# Mutations in a nanobody designed against a Roadblock/LC7 protein

The target was a Roadblock/LC7 domain-containing protein from Myxococcota.

Target sequence: MFAETLKKVVDNVDGGIAAVIMGLDGIPVETYVRQQDRVDINTVAMEFSFILTQVRKAGDSLAVGNLEELVVKAQRLLLICRMISPQYFIAIAITSEGNFGKARFLARLATPSLVANL

Starting nanobody, numbered sequentially: QVQLVETGGGLVQAGGSLRLSCAASGSISSIKIMGWFRQAPGKEREFVATISFTGGRTYYADSVKGRFTISRDNGKNMVYLQMHSLKPEDTAIYYCAAGEYYRFILGRGYDYWGQGTQVTVSS

In silico complex, binder last:
């Protein structure tokens, strides 16, 4: 279920590298890797699990609602982290030239089915 | 102010088993995650296993999957590493680590560390 969903998200995006469903505790639920030598998605997402908690705390102090998404655009990588529940997120890595908009859209569409199985 | 004490290290034959224990004391109510790392002579410290105190979720390095089990005793502030099918390459100083935040399995973000216990696996 999770693996099938991650595979669909990554494989249907130009430039898709890998994706993971992970708790804010930094422990992966499920990982899919399309491009094995481009990024260690588990390691990257583990680092960002803490950053997500800090962004959420900053957002809480501003009364702007719940954090939904964090995007990191670097020279060679785009990372999309999307909260799927209060305790879990999906992280998707794509190439810097990849279809960022489609990746965000597919992650959003996958959220209901991911939540149902968490 | 958290203090971690490892016990259970020792000399064991290849293929054997050993159980490490880590006792946490002090201001432990804020601890959210505990884990084990190891360092062989001349090598960098590497991740072995971790357990999250929220939900009891566990994660293992590939080199120990299926052979090592991390567990927690809720009532005693104890974390254990049960090691089976030990190999000479498992020889290392094993460190217990603990953190107040769910931030780093990689060893860079753990707030507290034990002194280590030696595990030696002879062939």
């Amino acid at each position: 279920m999770f693996a099938e969903t991650l595979k669909k998200v990554v494989d249907n995006v130009d430039g898709g590298i890998a994706a993971v469903i992970m708790g804010l505790d930094g422990i992966p639920v499920e990982t899919y890797v399309r491009q094995q030598d481009r990024v260690d998605i588990n390691t990257v997402a583990m680092e960002f699990s803490f950053i997500l908690t800090q962004v959420r705390k900053a957002g809480d102090s501003l009364a702007v609602g719940n954090l939904e998404e964090l995007v990191v655009k670097a020279q060679r990588l785009l990372l999309i982290c999307r909260m799927i529940s209060p305790q879990y997120f999906i992280a998707i890595a794509i190439t810097s030239e990849g279809n960022f908009g489609k990746a965000r859209f597919l992650a959003r569409l996958a959220t209901p089915s991911l939540v149902a199985n968490l | 102010q958290v203090q971690l004490v490892e016990t259970g290290g020792g000399l064991v034959q290849a293929g054997g088993s050993l159980r490490l224990s880590c006792a946490a004391s002090g201001s432990i109510s804020s601890i959210k995650i505990m884990g084990w790392f190891r360092q062989a002579p001349g090598k960098e410290r590497e991740f072995v296993a971790t357990i999250s105190f929220t939900g009891g979720r566990t994660y293992y390095a590939d080199s120990v999957k299926g052979r090592f089990t991390i567990s927690r005793d809720n009532g005693k502030n104890m974390v254990y590493l049960q090691m089976h099918s030990l190999k000479p390459e498992d020889t290392a100083i094993y460190y217990c680590a603990a953190g107040e935040y769910y931030r780093f399995i990689l060893g860079r973000g753990y707030d507290y560390w034990g002194q280590g216990t030696q595990v030696t696996v002879s062939s």

All structures and binding outcomes were computed, and none was measured experimentally.

## Design 1: Phe104 to Arg

With Phe104 mutated to Arg in CDR3, the binder's predicted hold on the target loosened. Neither this design nor its parent, the starting nanobody, had a reliable pose, so contacts could not explain the loss.

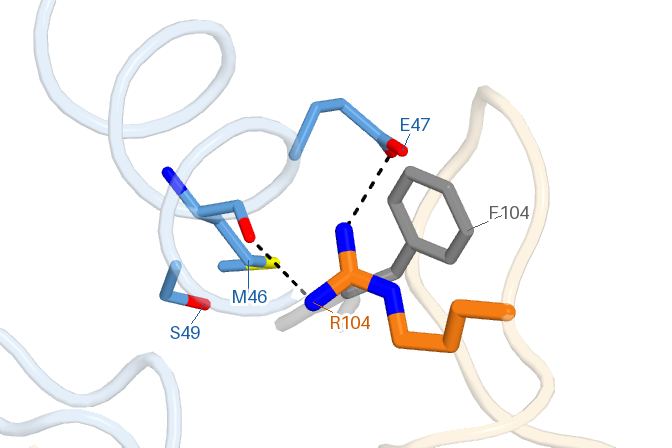
Phe104 to Arg near target Met46, Glu47 and Ser49, with the old side chain gray, the new one orange and target residues blue. These views use one predicted model apiece and draw its polar contacts as dashes; the text counts only contacts that most of the models share.

## Design 2: Arg103 to Val

When Arg103 in CDR3 became Val, the modelled complex was less stable. A long, positive side chain gave way to a short, nonpolar one, but the pose remained uncertain and offered no explanation.

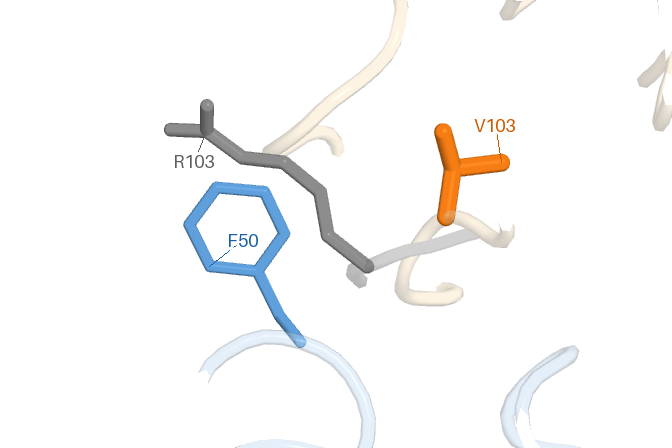
Arg103 to Val near target Phe50.

## Design 3: Tyr101 to Phe and Arg103 to Tyr

The design combining Tyr101 to Phe with Arg103 to Tyr had lower predicted affinity than the parent. Again the binder could not be placed reliably, and the effects of these CDR3 mutations could not be separated. The starting nanobody remained the parent.

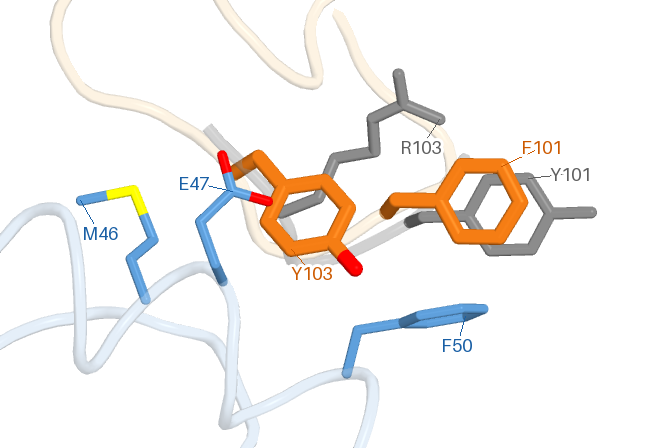
Tyr101 to Phe and Arg103 to Tyr near target Met46, Glu47 and Phe50.

## Design 4: Thr54 to Lys and Tyr102 to Asn

Applied together, Thr54 to Lys in CDR2 and Tyr102 to Asn in CDR3 were predicted to benefit binding. A defined pose emerged, in which Asn102 hydrogen-bonded to the backbone of target Asp25 and packed against that residue and Gly26. Lys54 made no consistent contact. A small amide is well suited to exposed loop backbone, although neither mutation was tested alone. This design became the parent.

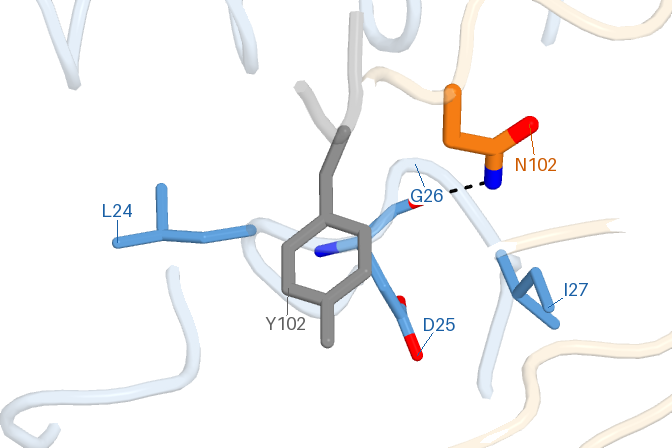
Tyr102 to Asn beside target Leu24, Asp25, Gly26 and Ile27.

## Design 5: Tyr59 to Gln

For predicted binding, Tyr59 to Gln in CDR2 was strongly detrimental. The tyrosine had rested against target Ile27 and Pro28, and with glutamine the binder lost its defined pose. A flexible, polar side chain was probably a poor substitute for a ring on this nonpolar surface.

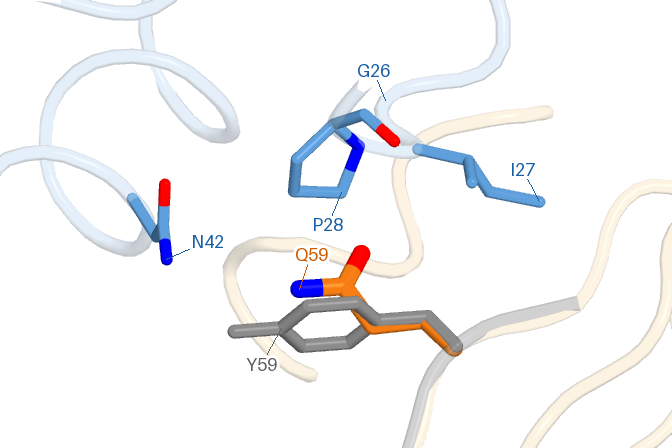
Tyr59 to Gln, overlaid on the parent's pose, near target Gly26, Ile27, Pro28 and Asn42.

## Design 6: Gly56 to Asp

With Gly56 mutated to Asp in CDR2, the predicted hold tightened. Glycine had made no consistent contact, and aspartate only grazed target Tyr88. Nearby, however, binder Arg57 gained a hydrogen bond to Tyr88, and binder Tyr59 gained packing against target Asn42. The benefit may therefore have been indirect, arising from how the loop sat. This design became the parent.

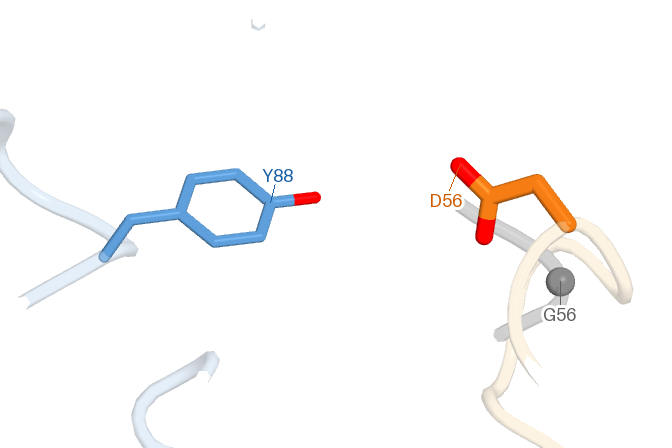
Gly56 to Asp near target Tyr88.

## Design 7: Tyr101 to Ile and Arg108 to Ala

When CDR3 acquired both Tyr101 to Ile and Arg108 to Ala, the modelled complex was less stable. Tyr101 had packed against target Phe50, while Arg108 had only brushed target Glu47. Neither replacement kept a consistent contact. Loss of aromatic packing was a plausible cause, but the paired mutations left this unresolved.

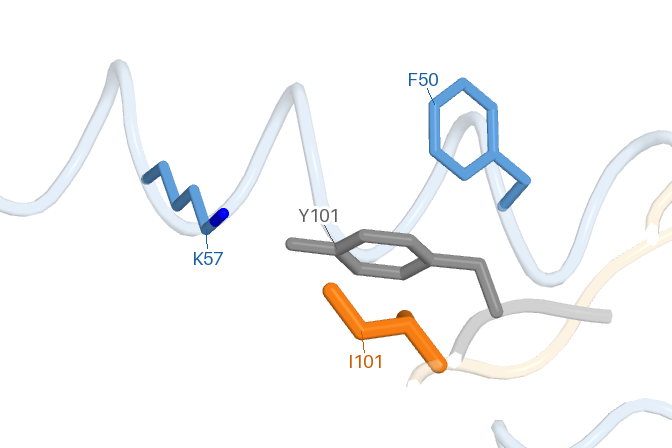
Tyr101 to Ile near target Phe50 and Lys57.

## Design 8: Phe104 to Ile

The Phe104 to Ile design had much higher predicted affinity than the parent. Phenylalanine had made only glancing contact with target Met46 and Glu47, whereas isoleucine packed against Met46. The neighboring binder residue, Ile105, also gained packing against target Thr43 and Glu47. The smaller, branched hydrophobic side chain apparently let this stretch of CDR3 settle against the target helix. This design became the parent.

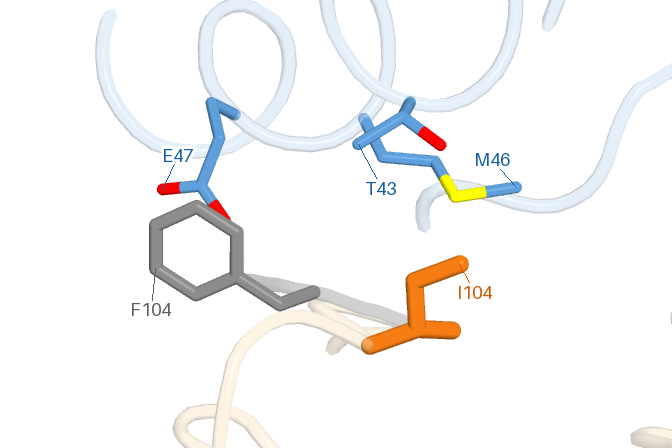
Phe104 to Ile beside target Thr43, Met46 and Glu47.

## Design 9: Tyr59 to Arg

Applied to the new parent, Tyr59 to Arg was predicted to harm binding severely. Tyr59 had packed against target Pro28, Asn42 and Met46, spanning loop and helix, and with arginine no reliable pose remained. Together with the glutamine result, this suggested that a long polar side chain, charged or not, could not replace the flat ring.

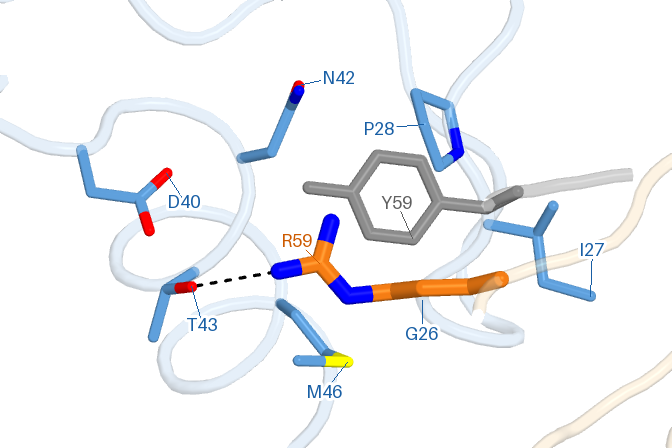
Tyr59 to Arg near target Gly26, Ile27, Pro28, Asp40, Asn42, Thr43 and Met46.

## Design 10: Arg103 to Thr

For predicted binding, Arg103 to Thr was detrimental. Arginine had formed a salt bridge with target Glu47 and packed against Phe50, while threonine merely grazed Glu47. The binder also lost packing of Tyr101 on target Thr53 and of Ile105 on Glu47. Binder Arg108 took up a salt bridge with Glu47, but this did not compensate. Both the reach and the charge of Arg103 probably mattered.

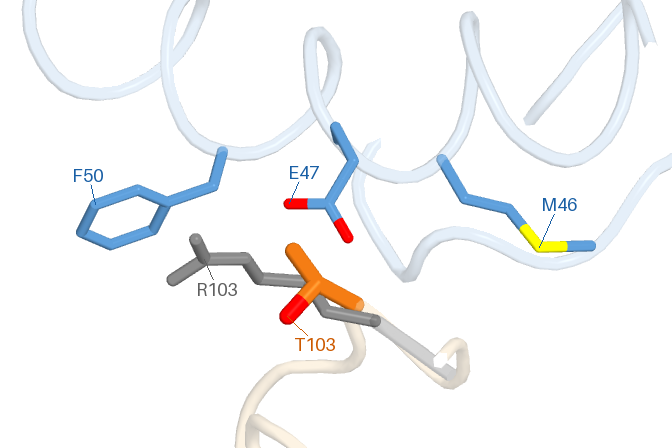
Arg103 to Thr near target Met46, Glu47 and Phe50.

## Design 11: Ile51 to Thr and Arg108 to Tyr

With Ile51 mutated to Thr in CDR2 and Arg108 to Tyr in CDR3, the predicted hold loosened. Binder position 51 touched target Ile27 only lightly before and after, and position 108 had no consistent contact in either design. The contacts did not account for the loss.

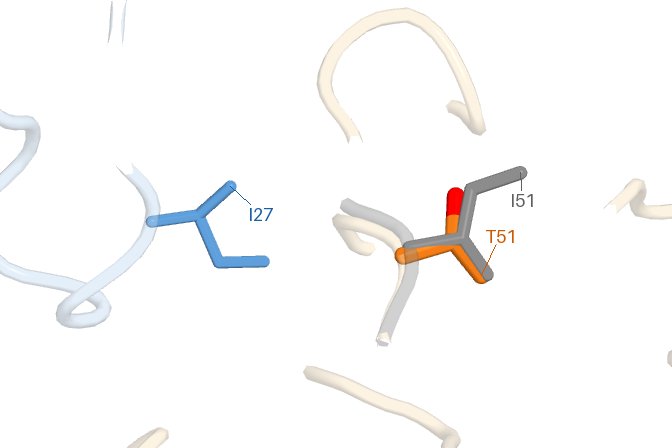
Ile51 to Thr near target Ile27.

## Design 12: Asn102 to Gly

When Asn102 became Gly, the modelled complex was much less stable. Asn102 had made a backbone-to-backbone hydrogen bond with target Asp25, hydrogen-bonded to the backbone of Gly26 and packed against it. Glycine only skimmed target Asp25, Gly26 and Ser49. Binder Ile105 shifted its packing from target Glu47 to Met46, and binder Tyr59 lost its packing on target Asn42. Removing the amide and adding flexibility probably released an anchor for CDR3.

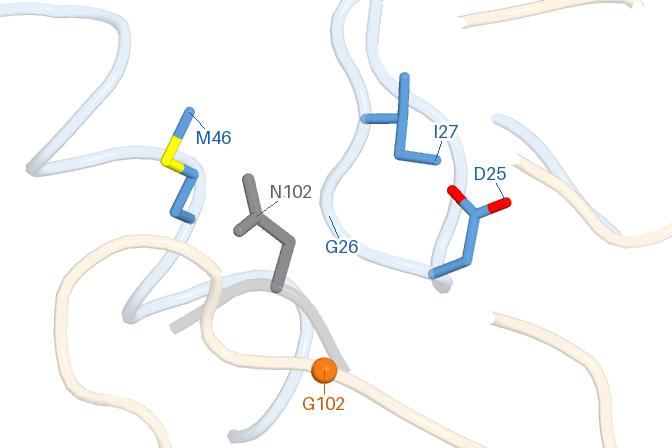
Asn102 to Gly near target Asp25, Gly26, Ile27 and Met46.

## Design 13: Ile104 to Ser

The Ile104 to Ser design had much lower predicted affinity than the parent. Packing against target Met46 gave way to a hydrogen bond with Glu47. Binder Ile105 picked up Met46 and Arg108 formed a salt bridge with Glu47, but Tyr101 lost its packing on target Phe50 and Asn102 lost its contacts with Gly26. The new polar interactions apparently could not replace a hydrophobic fit that supported the surrounding loop.

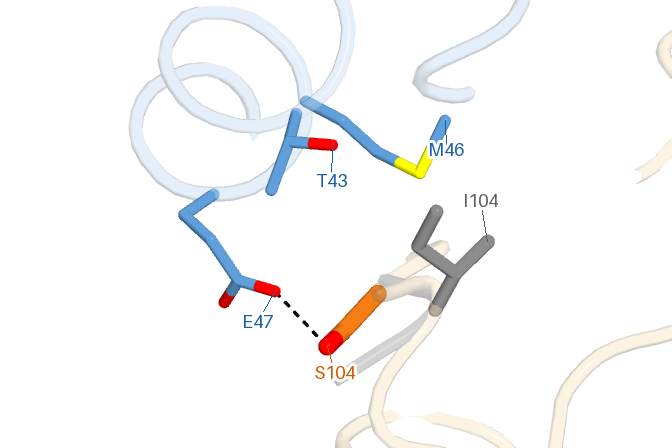
Ile104 to Ser beside target Thr43, Met46 and Glu47.

## Design 14: Ile33 to Phe and Arg103 to Gly

Applied together, Ile33 to Phe in CDR1 and Arg103 to Gly were predicted to be very harmful to binding. Ile33 had packed against target Asp25 and Ile27, and Arg103 had engaged Glu47 and Phe50. The design had no reliable pose. Crowding by the larger ring, loss of the salt bridge or both could have been responsible.

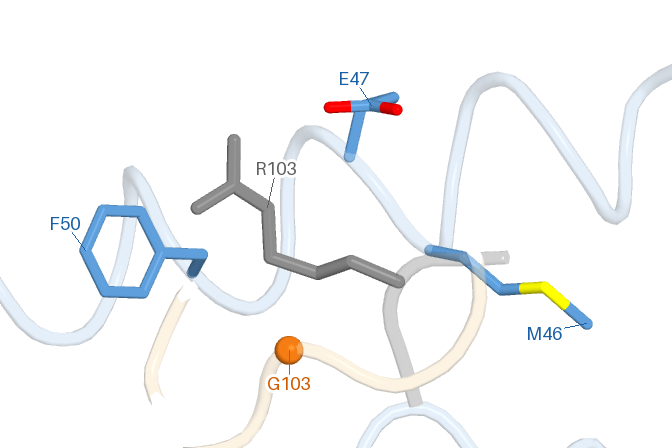
Arg103 to Gly near target Met46, Glu47 and Phe50.

## Design 15: Tyr101 to Ser and Asn102 to Pro

For predicted binding, Tyr101 to Ser combined with Asn102 to Pro was strongly detrimental. Serine kept none of the tyrosine's packing against target Phe50 and Thr53. Proline, which lacks both a side-chain amide and a backbone NH, lost the hydrogen bonds to the target loop and only brushed Leu24 and Asp25. Elsewhere, the binder lost Ile33 packing on target Asp25, the Arg57 hydrogen bond to Tyr88 and the Arg103 salt bridge with Glu47. The damage could not be assigned to either mutation alone.

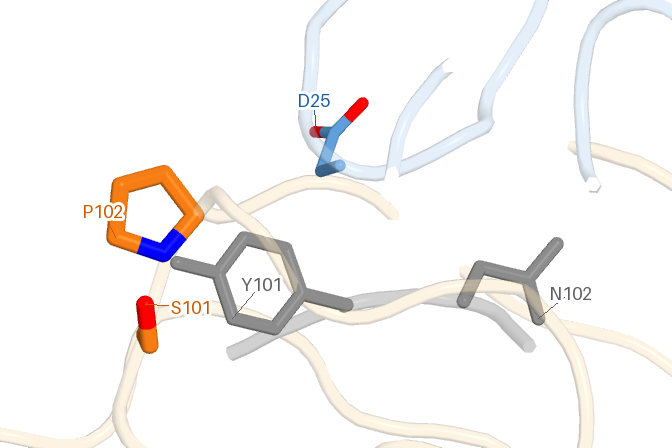
Tyr101 to Ser and Asn102 to Pro, shown with target Asp25.

## Final design

Design 8 was the best overall, carrying Thr54 to Lys, Gly56 to Asp, Tyr102 to Asn and Phe104 to Ile. Its predicted binding was far stronger than that of the starting nanobody, and its interface was modelled with confidence.

Final sequence: QVQLVETGGGLVQAGGSLRLSCAASGSISSIKIMGWFRQAPGKEREFVATISFKGDRTYYADSVKGRFTISRDNGKNMVYLQMHSLKPEDTAIYYCAAGEYNRIILGRGYDYWGQGTQVTVSS

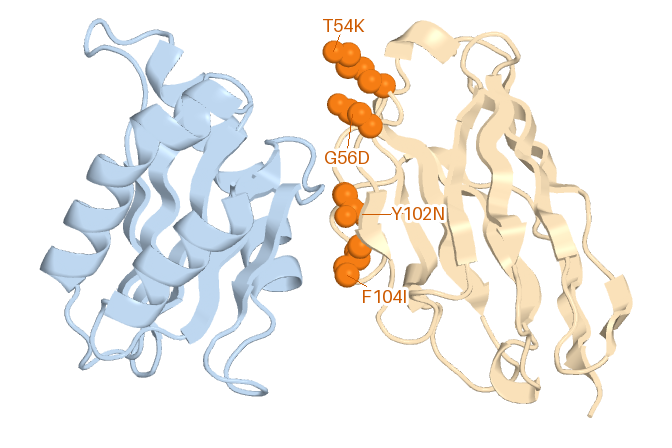
The final complex, with the target pale blue, the binder pale orange and side chains that differ from the start as orange spheres.

## What the predictions favored

The predictions favored a binder that engaged both the target loop from Asp25 to Pro28 and the helix face from Asn42 to Thr53. On the loop, binder Asn102 supplied hydrogen bonds to the backbone, and the aromatic Tyr59 linked target Pro28 to Asn42 and Met46. Binder Ile33, Thr50 and Arg57 packed around target Ile27. Arg57 also formed a salt bridge with target Asp25 and hydrogen-bonded to Tyr88 and the Ile27 backbone, although none of these residues was mutated alone. Beside it, Asp was preferred to Gly at binder position 56.

On the helix, the predictions favored a branched hydrophobic residue at binder position 104 against target Met46, and a long, positive residue at 103 reaching Glu47 and Phe50. Binder Tyr101 and Ile105 completed the packing, with less direct evidence for their necessity.

The changes to avoid were flexible polar residues at binder position 59, glycine at 102, short side chains at 103, and polar or charged residues at 104, where a bulky ring also did less well than isoleucine. New hydrogen bonds or salt bridges to target Glu47 did not make up for lost packing in the modelled complexes.